Side-chain swaps in a minibinder against a carboxymuconolactone decarboxylase family protein

The target is a carboxymuconolactone decarboxylase family protein from unclassified Methanomassiliicoccales.

Target sequence: MGEERDGEKAKEVEERLRRIEEAYGIVPFISRMISEEEDLFIGHSDFSRSLMLEPRHLDLKTLELAAIAAGSALGAEYCLDIHLRQASKHGASDGEIFEAIMAGSYMAMANGQARALRRFKDFRDSKK

Starting binder: GRFSGIDLRKYTLDEIADIAEEAAEEGTEAEAESLLMQFQSLVLLSIEFHGYEDLKQAYRDATDAYFALRRARRAAQ

Structure prediction before any mutation:
Amino acid sequence: MGEERDGEKAKEVEERLRRIEEAYGIVPFISRMISEEEDLFIGHSDFSRSLMLEPRHLDLKTLELAAIAAGSALGAEYCLDIHLRQASKHGASDGEIFEAIMAGSYMAMANGQARALRRFKDFRDSKK
Amino acid sequence: GRFSGIDLRKYTLDEIADIAEEAAEEGTEAEAESLLMQFQSLVLLSIEFHGYEDLKQAYRDATDAYFALRRARRAAQ
């Protein structure tokens, strides 16, 4: 029955959004956007929960600091606010958060330097 | 756009709710979504402030309204 199946998916999506709100204190806007595609959201939220809420190796503080470093390198402003709050919630100090930001930003800087210096080397070599 | 460059931190909660509603109704999807993402950040950074629960509820109401309008528009095609 297609109609009963559709209603079950809608209830499943709503339950998953409720659990996300419990974990983060809000439902992130991106989660609401993804949830408009019910089948994708179900798979996406399973992955996200396993990765970010139920890690098997990193503790939650360390995982959130890693997300902050990645977000800093990418310039992911709104995702950073979520992970800043989550890192603090799981006991990260201001100093630990600062270092995660700086480590991520350092990698972005190093990548830019490496790319540009390779082009500069080629330019210098071409003058021969 | 009329809804570009708005800084929600400059407004009261009632004004923020009105701006989000007006953007959902009259703005582009990009404008409305940008404001809602800013609203999300405001909630996340305000957890220690008086009125946080009202702010959180206003954000939920604004997102519910926006996605209901978005669905209705897309169904009408």
């Amino acid at each position: 029955m297609g109609e009963e199946r559709d209603g079950e998916k809608a209830k499943e999506v709503e339950e998953r959004l409720r659990r996300i709100e419990e974990a983060y204190g809000i439902v992130p806007f991106i989660s609401r956007m993804i949830s408009e595609e019910e089948d994708l959201f179900i798979g996406h939220s399973d992955f996200s929960r396993s990765l970010m809420l139920e890690p098997r190796h990193l503790d939650l503080k360390t995982l959130e600091l890693a997300a902050i470093a990645a977000g800093s390198a990418l310039g992911a402003e709104y995702c950073l606010d979520i992970h800043l709050r989550q890192a603090s919630k799981h006991g990260a100090s201001d100093g630990e958060i600062f270092e995660a930001i700086m480590a991520g930003s350092y990698m972005a800087m190093a990548n830019g330097q490496a790319r540009a210096l390779r082009r500069f080397k080629d330019f210098r070599d071409s003058k021969k | 756009g009329r809804f570009s460059g708005i800084d929600l931190r400059k407004y009261t909660l009632d004004e923020i709710a009105d701006i989000a509603e007006e953007a959902a109704e009259e703005g582009t999807e990009a404008e409305a979504e940008s404001l809602l993402m800013q609203f999300q950040s405001l909630v996340l950074l305000s957890i220690e402030f008086h009125g946080y629960e009202d702010l959180k509820q206003a954000y939920r109401d604004a997102t519910d309204a926006y996605f209901a309008l978005r669905r209705a528009r897309r169904a009408a095609q």

Nothing here is measured; every structure and outcome is a computed prediction.

Round 1 makes the binder swaps S41D and F67Y. Ser41 hydrogen-bonds to target Asp81, while Phe67 rests against target Phe29, Arg32, Met33 and Glu36. I'd call the pair a heavy loser for predicted binding, so the starting design remains the incumbent, the best so far. No reliable bound arrangement emerges. Repulsion between the new aspartate and target Asp81 is a plausible contributor.

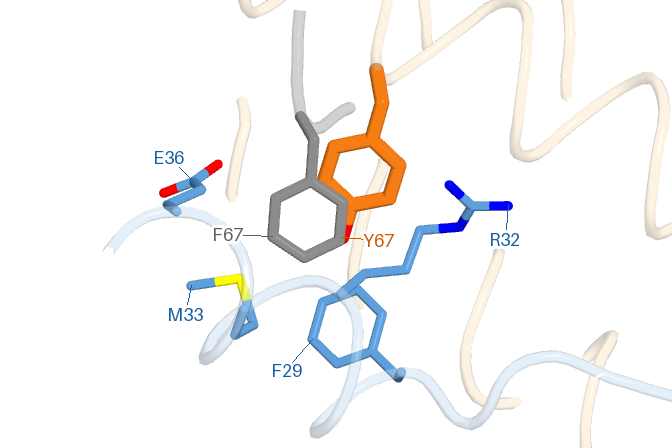
F67Y, with the old side chain gray, the new one orange, and target Phe29, Arg32, Met33 and Glu36 blue. In every panel, a dashed line is a polar contact in that particular model; the text counts only contacts that most of the models share.

Round 2 tries S34D and T63E. Ser34 only grazes target Tyr78, and Thr63 hydrogen-bonds to target Arg32. Status of the pair: predicted affinity diminished versus the incumbent. The binder's placement becomes uncertain. Glutamate might seem a natural partner for arginine, but it may be too long for this spot.

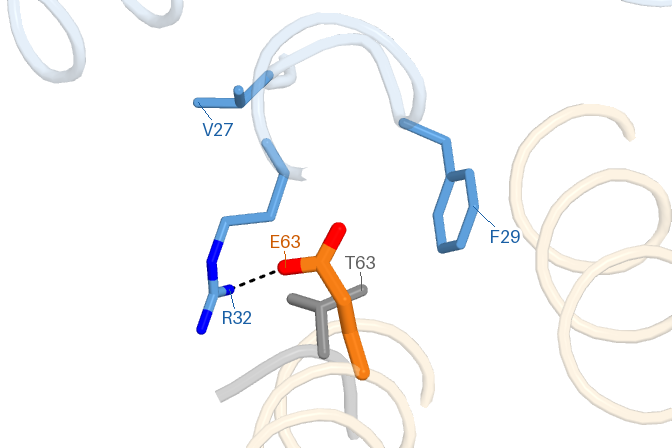
T63E beside target Val27, Phe29 and Arg32.

Round 3 tests R60K and R71Y. Arg60 forms a salt bridge with target Glu21; Arg71 forms one with target Glu36 but lies near the target's like-charged Arg32. This variant's computed binding is on par with the incumbent's, and it is not adopted. Both bridges vanish, while binder Tyr59, Tyr66 and Arg70 pick up contacts with target Val27, Phe29 and Glu36, respectively. The gains may offset the losses.

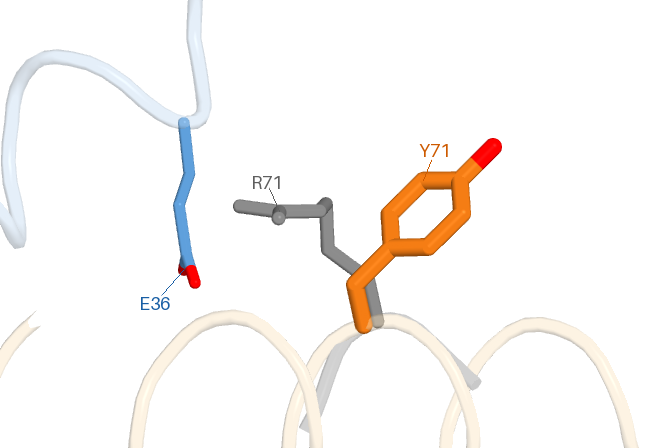
R71Y with target Glu36.

Round 4 brings E33Q and L44K. Glu33 touches target Phe29, and Leu44 nestles against target Ile26, Asp81 and Ile82. Swapping these in is expected to leave a much weaker binder. The variant has no dependable placement, perhaps because burying a charged lysine between isoleucines costs more than a nearby aspartate can repay.

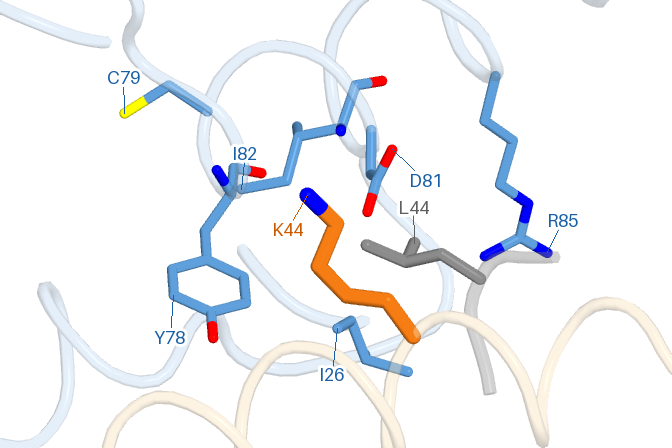
L44K, overlaid on the earlier pose, near target Ile26, Asp81, Ile82 and Arg85.

Round 5 combines M37F and S41N. Met37 lies against target Phe29 and Tyr78, and Ser41 bonds to target Asp81. I'd call this combination a predicted loser. How it docks is unclear. Both replacements are bulkier, so either could crowd a site that suits flexible methionine and small serine.

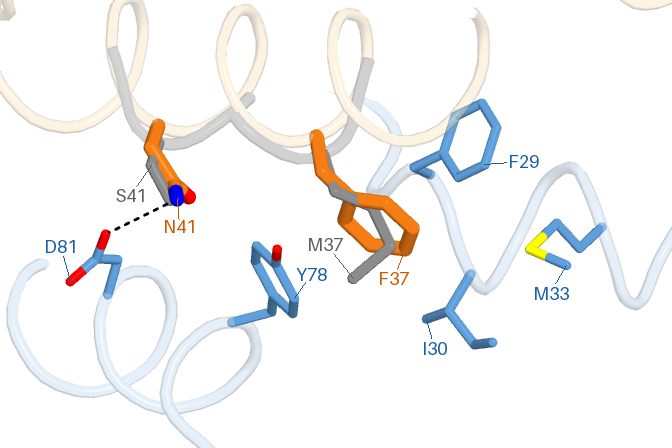
M37F and S41N among target Phe29, Ile30, Met33, Tyr78 and Asp81.

Round 6 introduces Q40M and R60F. Gln40 touches target Ile26 and hydrogen-bonds to the backbone of target Phe29; Arg60 pairs with target Glu21. Status of these swaps: modelled affinity sharply diminished. There is no trustworthy complex to inspect, but neither new side chain can reproduce the old polar interaction, which may explain the drop.

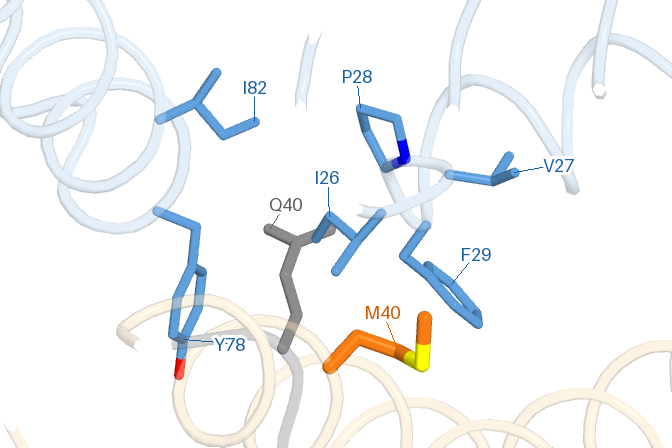
Q40M, overlaid on the earlier pose, near target Ile26, Pro28 and Phe29.

Round 7 tries E33W and Y59F. Glu33 contacts target Phe29, and Tyr59 contacts target Ile26. Binding of this variant is predicted to be weaker than the incumbent's. Its position on the target is unresolved. Tryptophan may be too large, or the tyrosine hydroxyl may be missed.

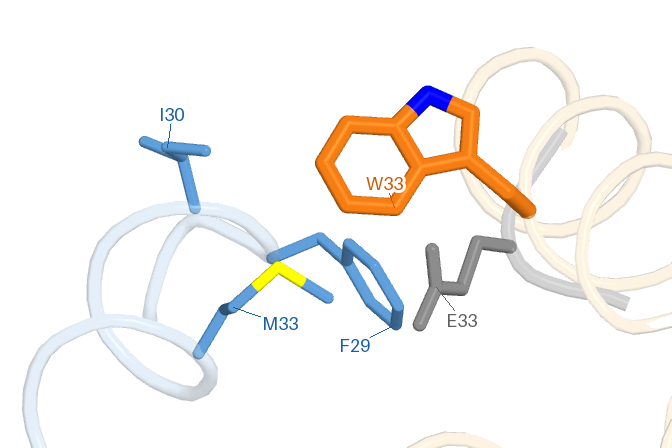
E33W beside target Phe29, Ile30 and Met33.

Round 8 makes L44F and K56Q. Leu44 sits against target Ile26, Asp81 and Ile82, while Lys56 just brushes target Gly25. Swapping these in is predicted to give a stronger binder, which becomes the incumbent. Phe44 keeps target Ile26 and Ile82 and also reaches Tyr24 and Arg85. Gln56 hydrogen-bonds to the target's Gly25 backbone and touches its Ile26, though binder Arg71 loses its salt bridge. The broader ring probably covers this largely nonpolar patch more fully, but either swap could contribute.

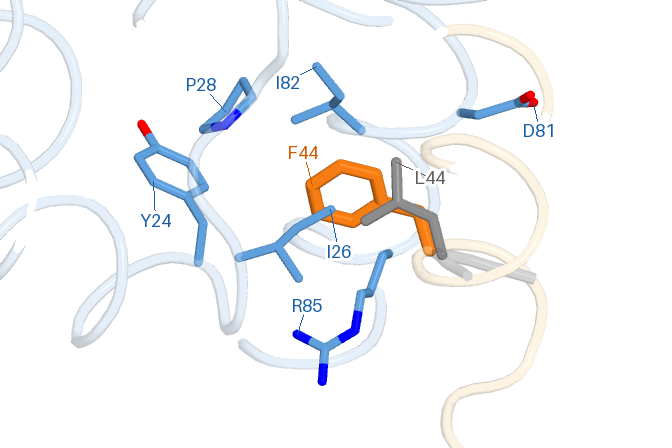
L44F among target Tyr24, Ile26, Ile82 and Arg85.

Round 9 tests E33F and Y59T. Glu33 meets target Phe29; Tyr59 touches target Ile26 and now hydrogen-bonds to the target backbone at Val27 and Phe29. I'd call the pair a big loser for modelled binding. No convincing complex forms. Threonine is likely too short to replace tyrosine, and a ring at binder position 33 may again fit poorly.

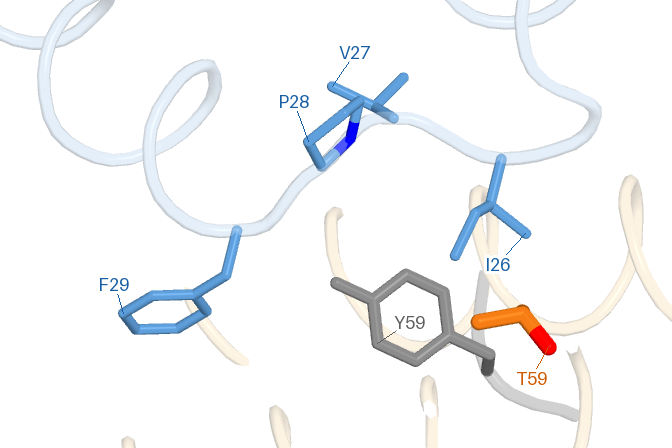
Y59T, overlaid on the earlier pose, with target Ile26, Val27, Pro28 and Phe29.

Round 10 brings V43Y and I47T. Val43 touches target Ile26, and Ile47 touches target Arg85. Status of the pair: predicted affinity improved, and both swaps carry forward. Tyr43 spreads across target Gly25, Ile26 and Arg85, and its backbone hydrogen-bonds to that arginine. Thr47 retains the arginine contact. The wider reach of the tyrosine is a plausible source of the gain, although it is not tested alone.

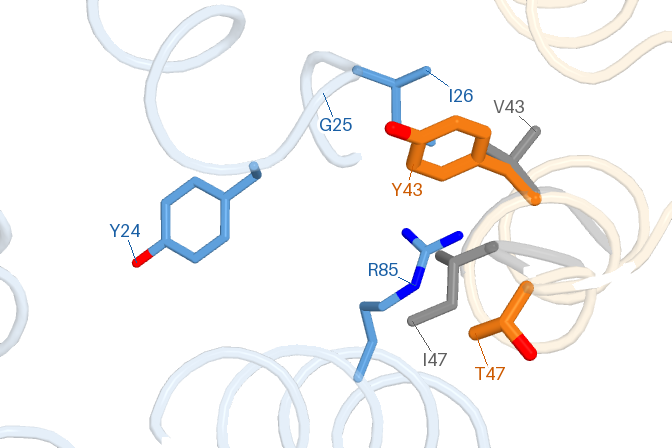
V43Y and I47T with target Tyr24, Gly25, Ile26 and Arg85.

Round 11 combines Q56K and Y66F. Gln56 bonds to the backbone of target Gly25, and Tyr66 leans on target Phe29. The variant's computed binding matches that of the incumbent, which stays. Lys56 lies along target Gly25 and Ile26, Phe66 preserves the ring contact, and binder Tyr43 gains a hydrogen bond to the target's Tyr24 backbone. This tolerance of lysine hints, without proving, that Phe44 matters more in round 8.

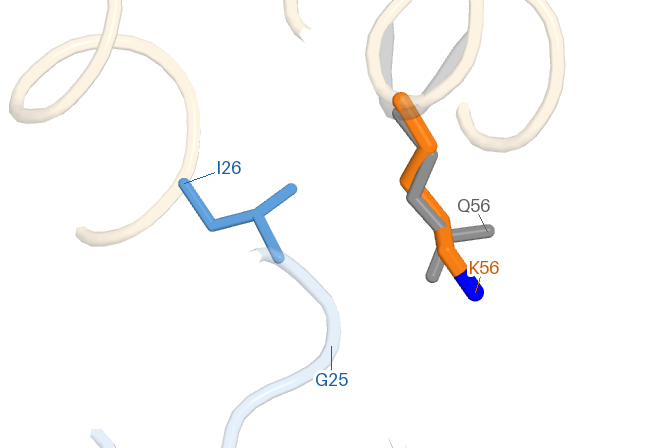
Q56K beside target Gly25 and Ile26.

Round 12 introduces Q40E and F67Q. Gln40 meets target Ile26, Pro28 and the Phe29 backbone; Phe67 covers target Phe29, Arg32, Met33 and Glu36. These swaps are expected to leave the binder far weaker. The model cannot place it with confidence. Glutamate may bury a charge while removing a hydrogen-bond donor, and glutamine probably cannot replace the ring's packing.

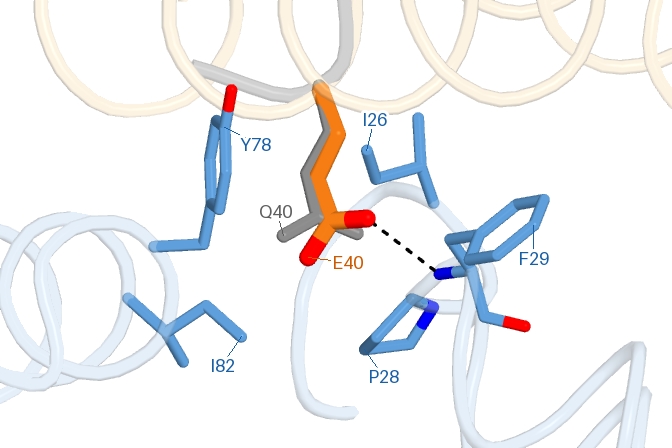
Q40E among target Ile26, Pro28, Phe29, Tyr78 and Ile82.

Round 13 tries F67Y and R71L. Phe67 occupies that same patch, and Arg71 sits near target Arg32. I'd call these a loser for predicted binding. Tyr67 loses touch with target Met33, Leu71 makes no lasting contact, and binder Thr63 drops its hydrogen bond to target Arg32. The added hydroxyl may unsettle the ring, outweighing any relief from charge repulsion.

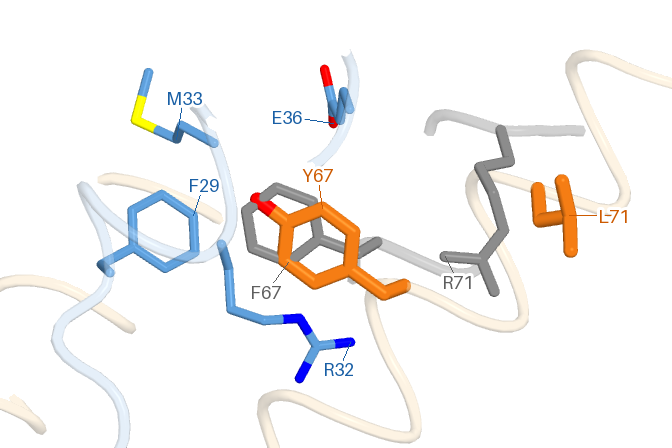
F67Y and R71L with target Phe29, Arg32, Met33 and Glu36.

Round 14 makes F44Q and R70L. Phe44 now contacts target Tyr24, Ile26, Asp81, Ile82 and Arg85; Arg70 touches target Met33 and forms a salt bridge with target Glu36. Status of the pair: computed affinity greatly diminished. Gln44 keeps only target Asp81 and Ile82, and Leu70 disengages. Binder Arg71 takes over the salt bridge, so lost packing seems the likelier cause.

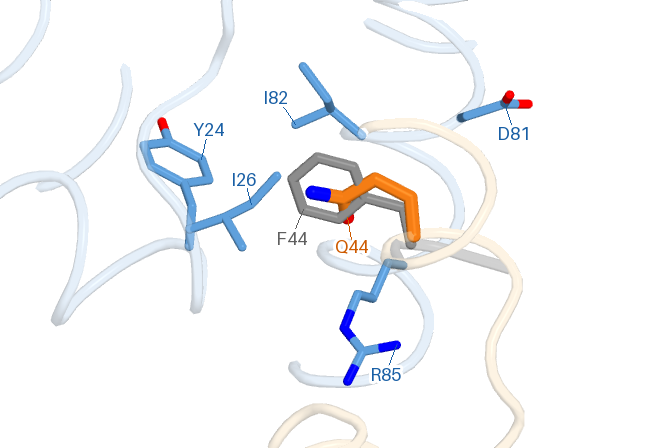
F44Q among target Tyr24, Ile26, Asp81, Ile82 and Arg85.

Round 15 tests H50F, in a binder loop, and D54E, in the third helix. Neither old residue consistently touches the target. This variant's binding is predicted to be stronger, and it becomes the incumbent. Phe50 settles against target Arg85, whose hydrogen bond to the binder backbone shifts from Tyr43 to Phe44. Glu54 makes no regular contact. Aromatic faces pair well with arginine, making Phe50 the more plausible contributor.

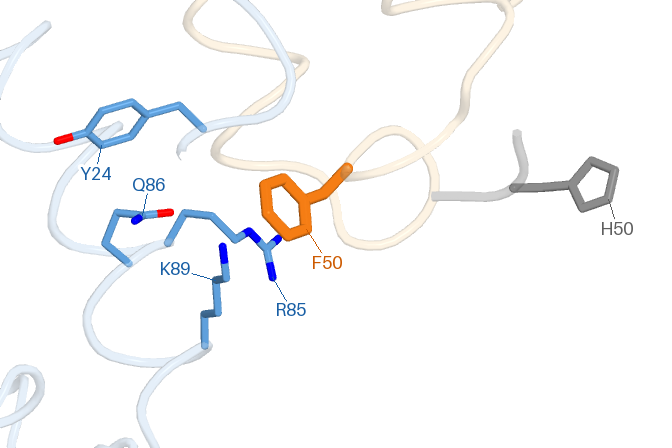
H50F, with the old binder overlaid on the new pose, near target Tyr24, Arg85, Gln86 and Lys89.

Round 16 brings F50H and R60K. Phe50 rests on target Arg85, and Arg60 pairs with target Glu21. Swapping these in is predicted to leave a weaker binder, so the incumbent stands. His50 loses its hold, and Lys60 scarcely reaches the glutamate. Because R60K is part of a neutral pair in round 3, losing phenylalanine is the likelier explanation.

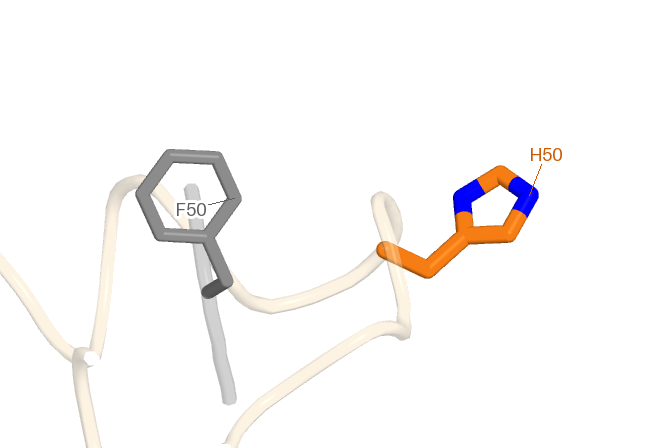
F50H, with the old binder overlaid on the new pose and no target residue near enough to draw.

The overall best design comes from round 15 and carries V43Y, L44F, I47T, H50F, D54E and K56Q. It is predicted to bind far better than the start, with a confidently modelled interface.

Final binder: GRFSGIDLRKYTLDEIADIAEEAAEEGTEAEAESLLMQFQSLYFLSTEFFGYEELQQAYRDATDAYFALRRARRAAQ

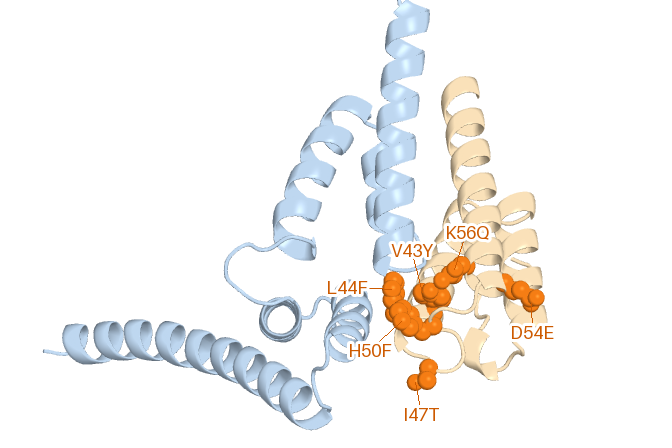
The final complex, with the target pale blue, the binder pale orange and side chains that differ from the start as orange spheres.

The predictions favor aromatic side chains at binder positions 43, 44 and 50, which together cover the target surface from Tyr24 and Ile26 to Ile82 and Arg85. Around target Phe29, they favor keeping flexible Met37, nonpolar Phe67 and the hydrogen-bonding amide of Gln40, with the binder's Tyr59 ring against target Ile26. Polar partners complete the modelled interface: binder Ser41 meets target Asp81, binder Arg60 meets target Glu21, binder Thr63 and Asp64 meet target Arg32, and binder Arg70 and Arg74 meet target Glu36.

Since every swap comes paired with another, the cautions are inferences. On the binder, the predictions discourage polar or charged replacements at 44 and 67, acids at 40, 41 and 63, large rings at 33, and trimming Tyr59.